User: The target is a DUF3055 domain-containing protein from Paenibacillaceae, and the binder is a 94-residue minibinder.

Target sequence: MEHYDHLYDVSENANVRFLGFVSEGTRHDFGIVFTHKFYGKPLVICMQTGQSTLLSSEDAINPGYLKKIFRLNSESEAEALASFFQEHLPSLSLEENQY

Starting binder: SRRVYIFRMNVKLSGNLDEEFLQLVLRILSEIARKLMAVGGKISAKEFSEFLKEVAKKLGLEFESEKEGKEYIYRLKDKNGNRMVIIVPEEQLN

Predicted structure:
């Protein structure tokens, strides 16, 4: 009965954004989960493929990687998505606080 | 390229936050994303509440909702005391 007293209650906060992105006539919808715990790795869920992945700051701005994991149609589409993530995923920004 | 919609919310998690519960959280977030995709990012508070209640029931979670000031609060709890609180500004819901 008292064994439950040593369980630790942890609290986490997350900002969540759901985004639609249209490029070259193709629609991509993402769920993006930011956690402030550390490392700044948002969880990104692509609704068209059903895949989810943790994107490092390097991967989120890497068009080749994005094209592969989200099955994008072109390099220009991948570059647009990378720019979109860089603008809208502030935990991925490199210009602010360096950990 | 350009955005079609943006829907913002905050999530608070409490409990031991083991891997199994975090997988449920991912499942819930994916269901929300699918719903928002289907409705183009525009959903009423009533429809969102009914949707979350159905998701919670499917996953065996307790569900409560309330409005506190200018925010809608949705609480989901598993049987082990892990809690997920979804907080949506009223301007996100039509």
């Amino acid at each position: 009965m008292e064994h439950y007293d040593h369980l630790y209650d942890v609290s986490e906060n997350a900002n969540v954004r759901f985004l639609g992105f249209v490029s070259e006539g193709t629609r991509h919808d993402f769920g993006i989960v930011f956690t402030h715990k550390f490392y700044g790795k948002p969880l990104v869920i692509c609704m068209q493929t059903g895949q989810s992945t943790l994107l490092s700051s390097e991967d989120a701005i890497n068009p080749g990687y994005l094209k592969k994991i989200f099955r994008l149609n072109s390099e220009s589409e991948a570059e647009a998505l990378a720019s979109f993530f860089q603008e809208h995923l502030p935990s991925l920004s490199l210009e602010e606080n360096q950990y | 390229s350009r955005r079609v919609y943006i829907f913002r919310m905050n999530v608070k998690l409490s409990g031991n936050l083991d891997e199994e519960f975090l997988q449920l959280v991912l499942r819930i977030l994916s269901e929300i994303a699918r719903k928002l995709m289907a409705v183009g990012g525009k959903i009423s508070a009533k429809e969102f509440s009914e949707f979350l209640k159905e998701v919670a029931k499917k996953l065996g979670l307790e569900f409560e909702s309330e409005k506190e000031g200018k925010e809608y609060i949705y609480r989901l709890k598993d049987k082990n005391g892990n809690r997920m609180v979804i907080i949506v500004p009223e301007e996100q819901l039509n």

What does the site look like?

Advisor: Binder strand 1 pairs, backbone to backbone, with a target stretch from Val10 to Gly20. Binder helix 1 lies over target Phe18, Met47 and Asp29. The structures are modeled, and every effect on binding is an estimate that no experiment has tested.

User: Does Y5W weaken binding?

Advisor: Yes, it is predicted to. Binder Tyr5, on strand 1, rests against target Phe18, Leu19, Gly20 and Asp29, hydrogen-bonding to Asp29 and the Gly20 backbone. The tryptophan mutant has no reliable modeled placement, perhaps because the larger ring fits poorly. The starting binder remains the current lead.

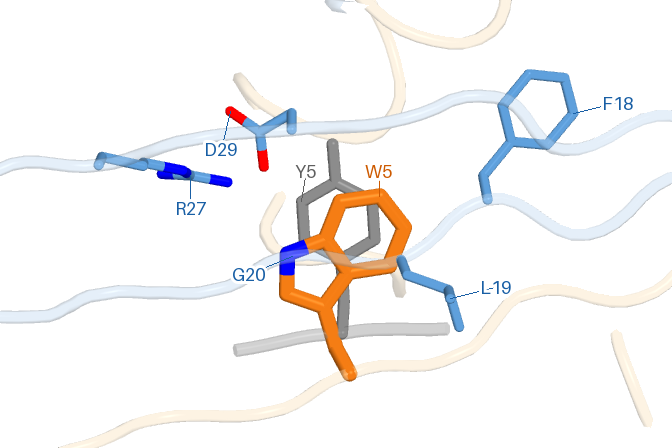
Y5W beside target Phe18, Leu19, Gly20 and Asp29, with the old side chain gray, the new one orange and target residues blue. The close-ups each come from a single predicted structure, whose polar contacts are dashed; the text goes by what most predictions agree on, which may be fewer bonds.

User: Tell me if K12Q compromises binding.

Advisor: No, predicted binding is intact. Lysine and glutamine at this strand 1 position both only graze target Glu12 and Asn13, so the charge seems to contribute little. Lys12 stays.

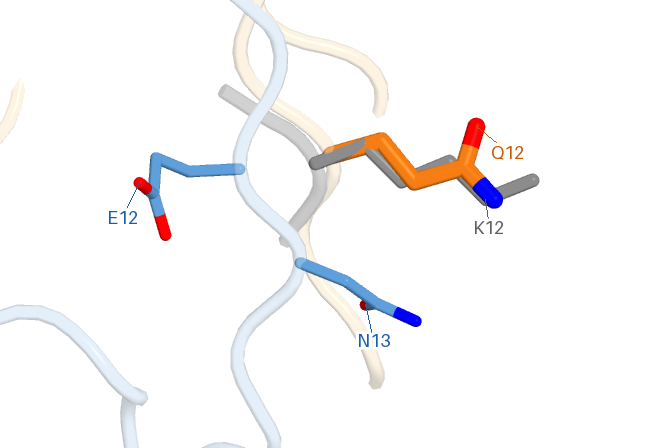
K12Q near target Glu12 and Asn13.

User: Is F7L a neutral change as far as binding goes?

Advisor: No, it's predicted to be detrimental. Binder Phe7, on strand 1, meets target Phe18 through both packing and a backbone hydrogen bond. With leucine the modeled arrangement is uncertain; a branched side chain may be a poor substitute for a flat ring. Phe7 stays.

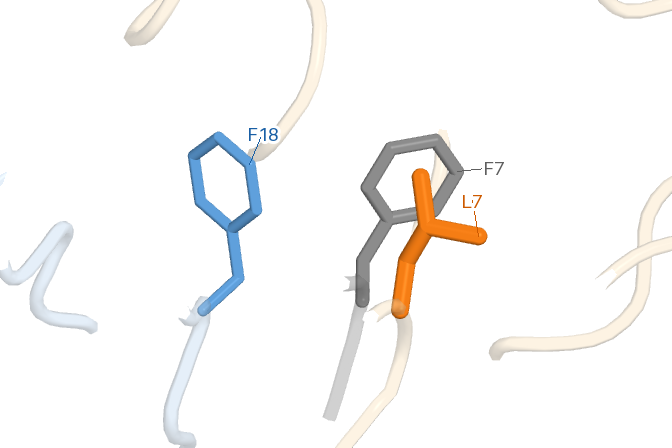
F7L beside target Phe18.

User: After V11S, does the binder attach better than before?

Advisor: No, it is expected to attach far less well. Binder Val11, on strand 1, pairs with the backbone of target Ala14 and leans on Val16. The mutant cannot be placed with confidence. Serine is polar and favors strands less than valine, which could cost both packing and pairing. Val11 stays.

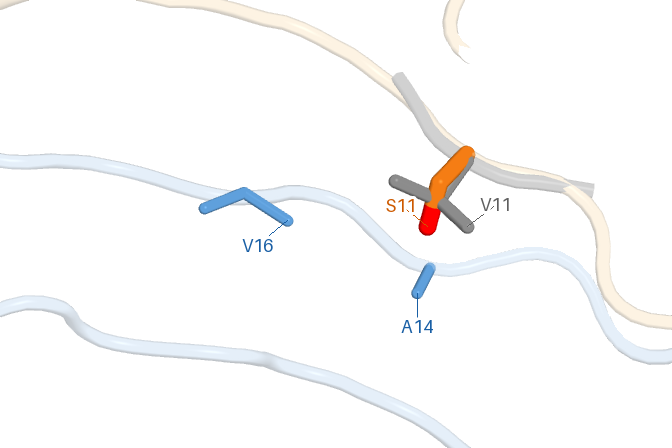
V11S with target Ala14 and Val16.

User: After I6L, does the binder bind more or less avidly?

Advisor: Apparently neither; computed binding looks unchanged. Binder Ile6, on strand 1, touches target Leu19. Leucine keeps that hydrophobic contact and also reaches Arg17, without evident benefit, so Ile6 stays.

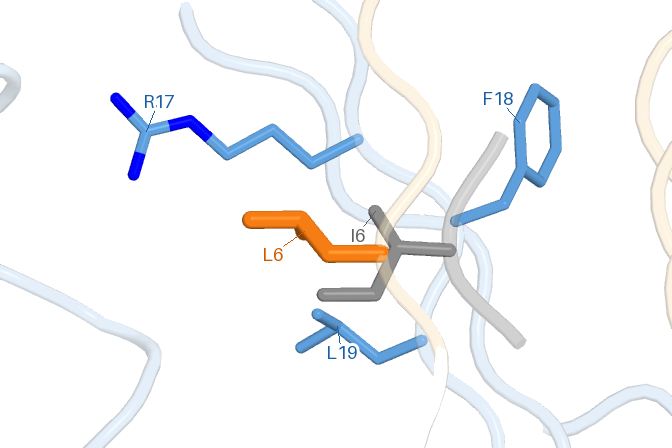
I6L with target Arg17, Phe18 and Leu19.

User: Does S30L weaken binding?

Advisor: No, it strengthens predicted binding. Binder Ser30, on helix 1, hardly reaches target Met47, whereas leucine nestles against both Ile45 and Met47. A longer, nonpolar side chain probably suits this hydrophobic patch. This mutant becomes the current lead.

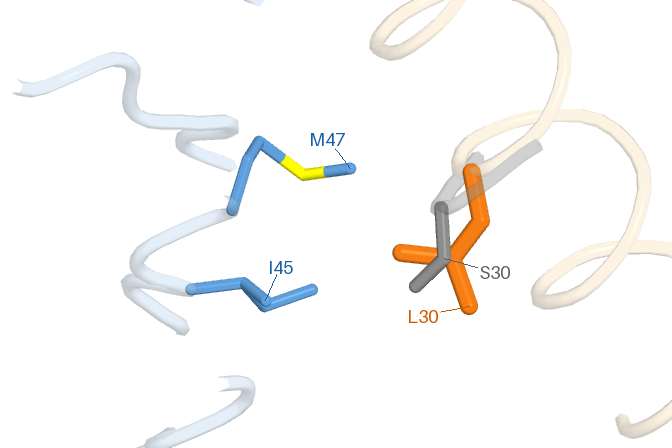
S30L beside target Ile45 and Met47.

User: Tell me if A33G compromises binding.

Advisor: It doesn't; modeled binding is stronger. Binder Ala33, on helix 1, contacts target Phe18 and Met47, which glycine only brushes. However, binder Leu30 now reaches target Gly50, and binder Arg34 hydrogen-bonds to the Met47 backbone. Glycine usually destabilizes helices, but removing the methyl may let this one settle differently. A33G joins S30L in the current lead.

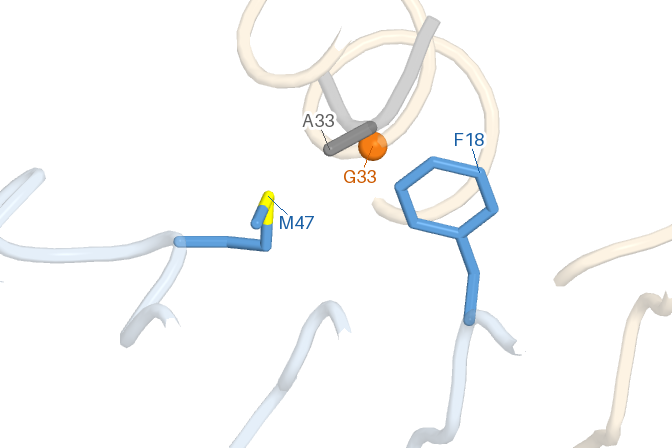
A33G near target Phe18 and Met47.

User: Is R8D neutral for binding?

Advisor: Yes, it is predicted to be neutral. Binder Arg8, on strand 1, lies against target Arg17, putting two positive charges together. Aspartate forms a salt bridge instead, and binder Ile6 also gains contact with Arg17. These contacts don't explain the lack of improvement. The current lead is unchanged.

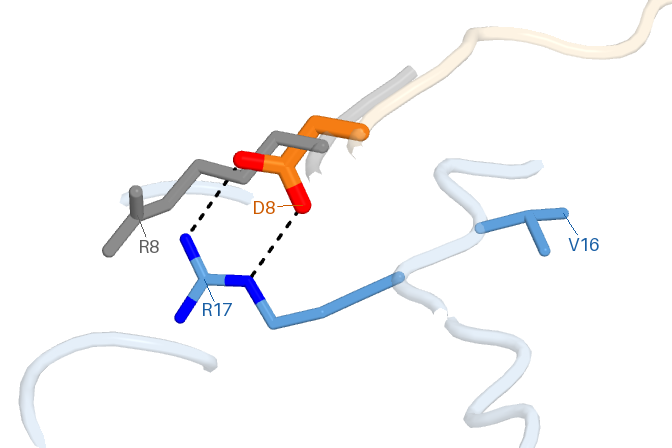
R8D with target Val16 and Arg17.

User: With Y5F and K12M together, does the binder attach better?

Advisor: No, it attaches far less well in the prediction. On strand 1, binder Phe5 keeps the contact with target Phe18 and the backbone bond to Gly20, but loses packing against Leu19 and Gly20 and, lacking a hydroxyl, the hydrogen bond to Asp29. Binder Met12, like lysine, skims target Glu12 and Asn13, while binder Met37 gains contact with target Met47. The missing hydroxyl is a plausible cause, but neither substitution is tested alone. Neither is kept.

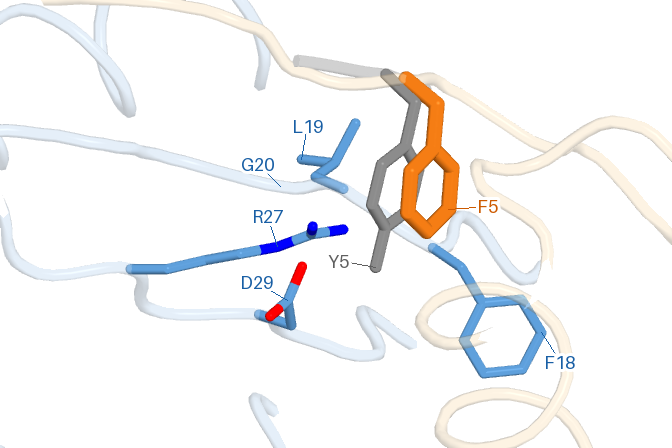
Y5F among target Phe18, Leu19, Gly20 and Asp29.

User: After F7W, is binding more or less avid?

Advisor: Apparently neither, by the prediction. Binder Trp7 preserves the backbone bond and packing with target Phe18. Set beside the leucine mutant, this suggests that an aromatic ring matters more than its exact size. Phe7 stays.

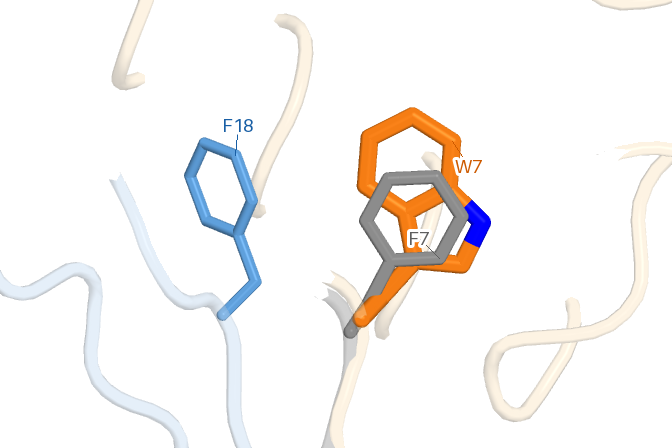
F7W beside target Phe18.

User: Do R2E and L13T together weaken binding?

Advisor: No, predicted binding looks unaffected. Both lie on strand 1, where binder position 2 keeps its backbone bond to target Val22, and position 13 its backbone bond to target Glu12. Main-chain pairing probably explains the tolerance for different side chains. Neither is carried forward.

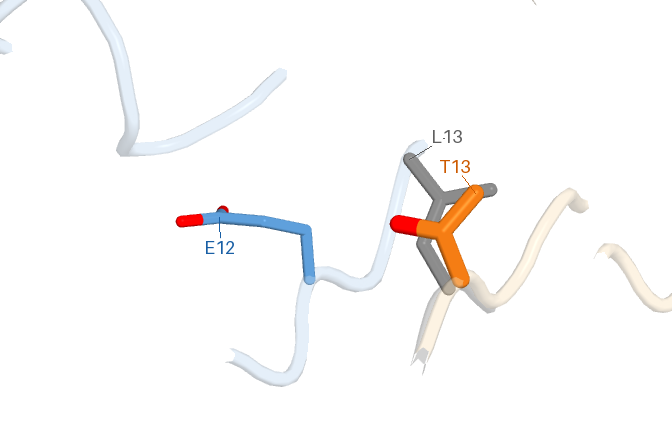
L13T beside target Glu12.

User: Tell me if M37H compromises binding.

Advisor: Yes, predicted binding is severely compromised. Binder Met37, on helix 1, touches target Asp29 and hydrogen-bonds through its backbone to Arg27. Histidine keeps both interactions, adding packing against Arg27 and a hydrogen bond to Asp29. The contacts don't account for the loss, though a rigid polar ring may be harder to accommodate than flexible methionine. Met37 stays.

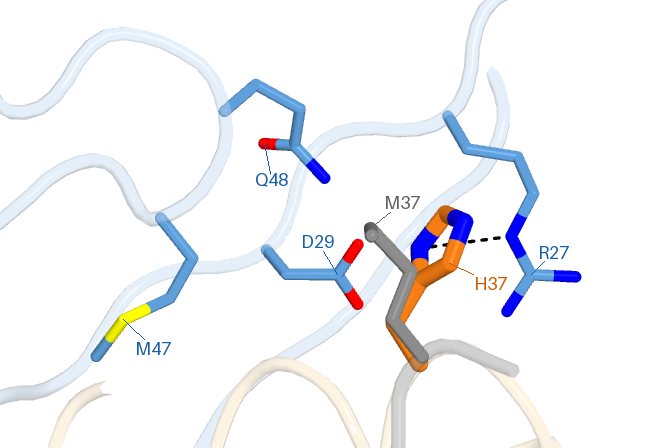
M37H among target Arg27, Asp29, Met47 and Gln48.

User: Is R8G with L13A a neutral change?

Advisor: Yes, neutral as computed. On strand 1, binder Gly8 removes the like-charge pairing with target Arg17 but also most of the contact, effects that may cancel. Binder Ala13 retains the backbone bond to target Glu12, and binder Ser14 gains a hydrogen bond to target Ser11. The current lead stands.

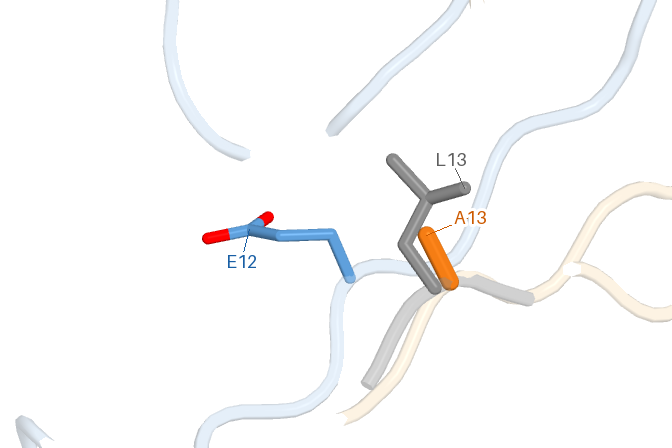
L13A beside target Glu12.

User: After F7Y and L17V, does the binder attach better?

Advisor: No, it is expected to attach about as before. Binder Tyr7 keeps the backbone bond to target Phe18 but loses the packing, so that contact alone may not explain why aromatics are tolerated here. In the loop, binder Leu17 touches target Val10 and Glu12, while the shorter valine reaches only Val10. Neither substitution is kept.

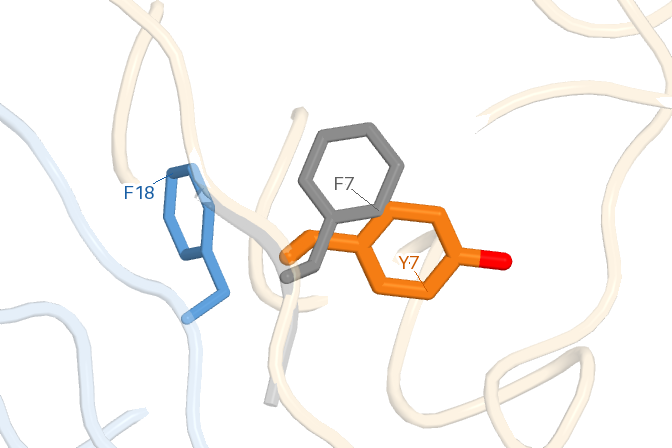
F7Y beside target Phe18.

User: After R3E, does the binder bind more or less avidly?

Advisor: Apparently neither; modeled binding looks unchanged. Binder Arg3, on strand 1, makes only glancing contact with target Gly20 and Phe21. Glutamate rests against target Phe84, where a charged group probably gains little. Arg3 stays.

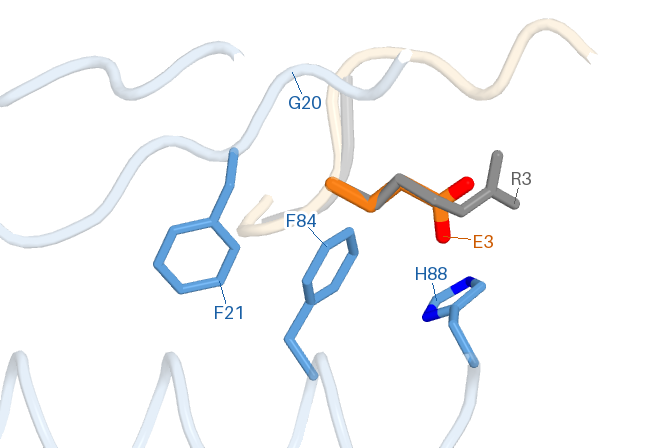
R3E with target Gly20, Phe21, Phe84 and His88.

User: Do R8D and G41Y together weaken binding?

Advisor: No, they are predicted to strengthen it. Binder Gly41, in a loop, has no lasting target contact. Tyrosine lies against target Phe18, Leu19 and Gly20, hydrogen-bonding to Asp29 and the backbones of Leu19 and Gly20. Binder Asp8 again replaces a like-charge pairing with a salt bridge to target Arg17.

Elsewhere, binder Arg2 gains contact with target Phe21, binder Asn10 bonds to the target Ala14 backbone, and binder Ile6 trades target His88 for Arg17. Binder Tyr5 gives up its Leu19 contact and Asp29 bond, roles Tyr41 appears to take over. Since R8D alone is neutral, G41Y probably drives the gain, though the two may cooperate. Both enter the current lead.

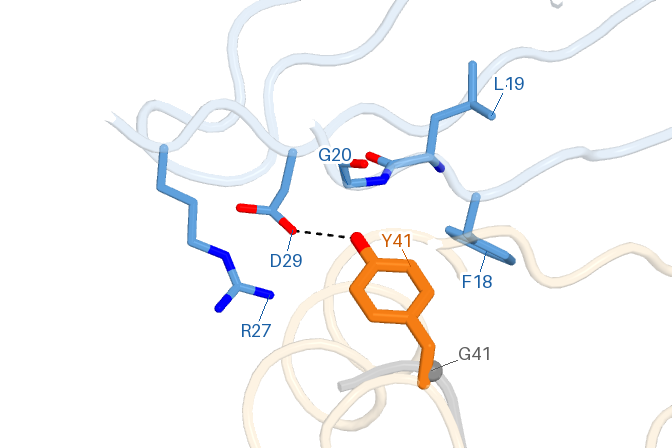
G41Y among target Phe18, Leu19, Gly20 and Asp29.

User: Which design is best overall?

Advisor: The mutant carrying R8D, S30L, A33G and G41Y. It has a confidently modeled interface and far better predicted binding than the start.

Its sequence: SRRVYIFDMNVKLSGNLDEEFLQLVLRILLEIGRKLMAVGYKISAKEFSEFLKEVAKKLGLEFESEKEGKEYIYRLKDKNGNRMVIIVPEEQLN

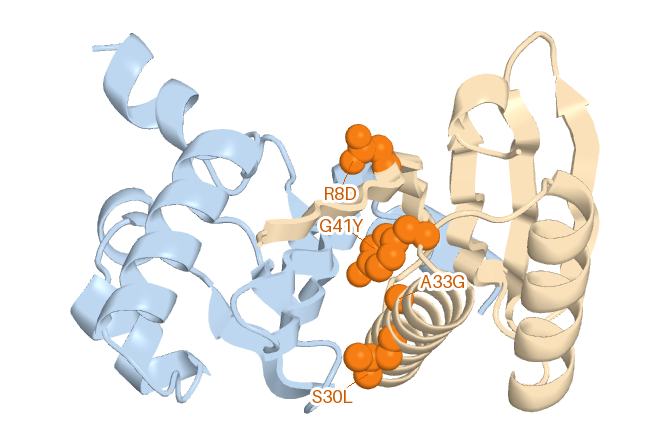
The whole final complex, with the target pale blue, the binder pale orange and side chains that differ from the start as orange spheres.

User: What does this target want from a binder?

Advisor: The predictions favor a strand paired along target Val10 to Val22, with binder Val11 and Met9 covering target Val16, an aromatic at binder position 7 and tyrosine at 5. Binder positions 2, 3, 6, 8, 13 and 17 tolerate the substitutions tried, and 12 accepts glutamine.

Beyond the strand, they favor binder Leu30 against target Ile45 and Met47, glycine at 33, flexible methionine at 37, and tyrosine at 41, seen only alongside Asp8, offering a ring to target Phe18 and a hydrogen bond to Asp29.

They argue against binder Trp5, Leu7, Ser11, His37 and the pairing of Y5F with K12M. An added salt bridge or hydrogen bond does not by itself ensure better predicted binding.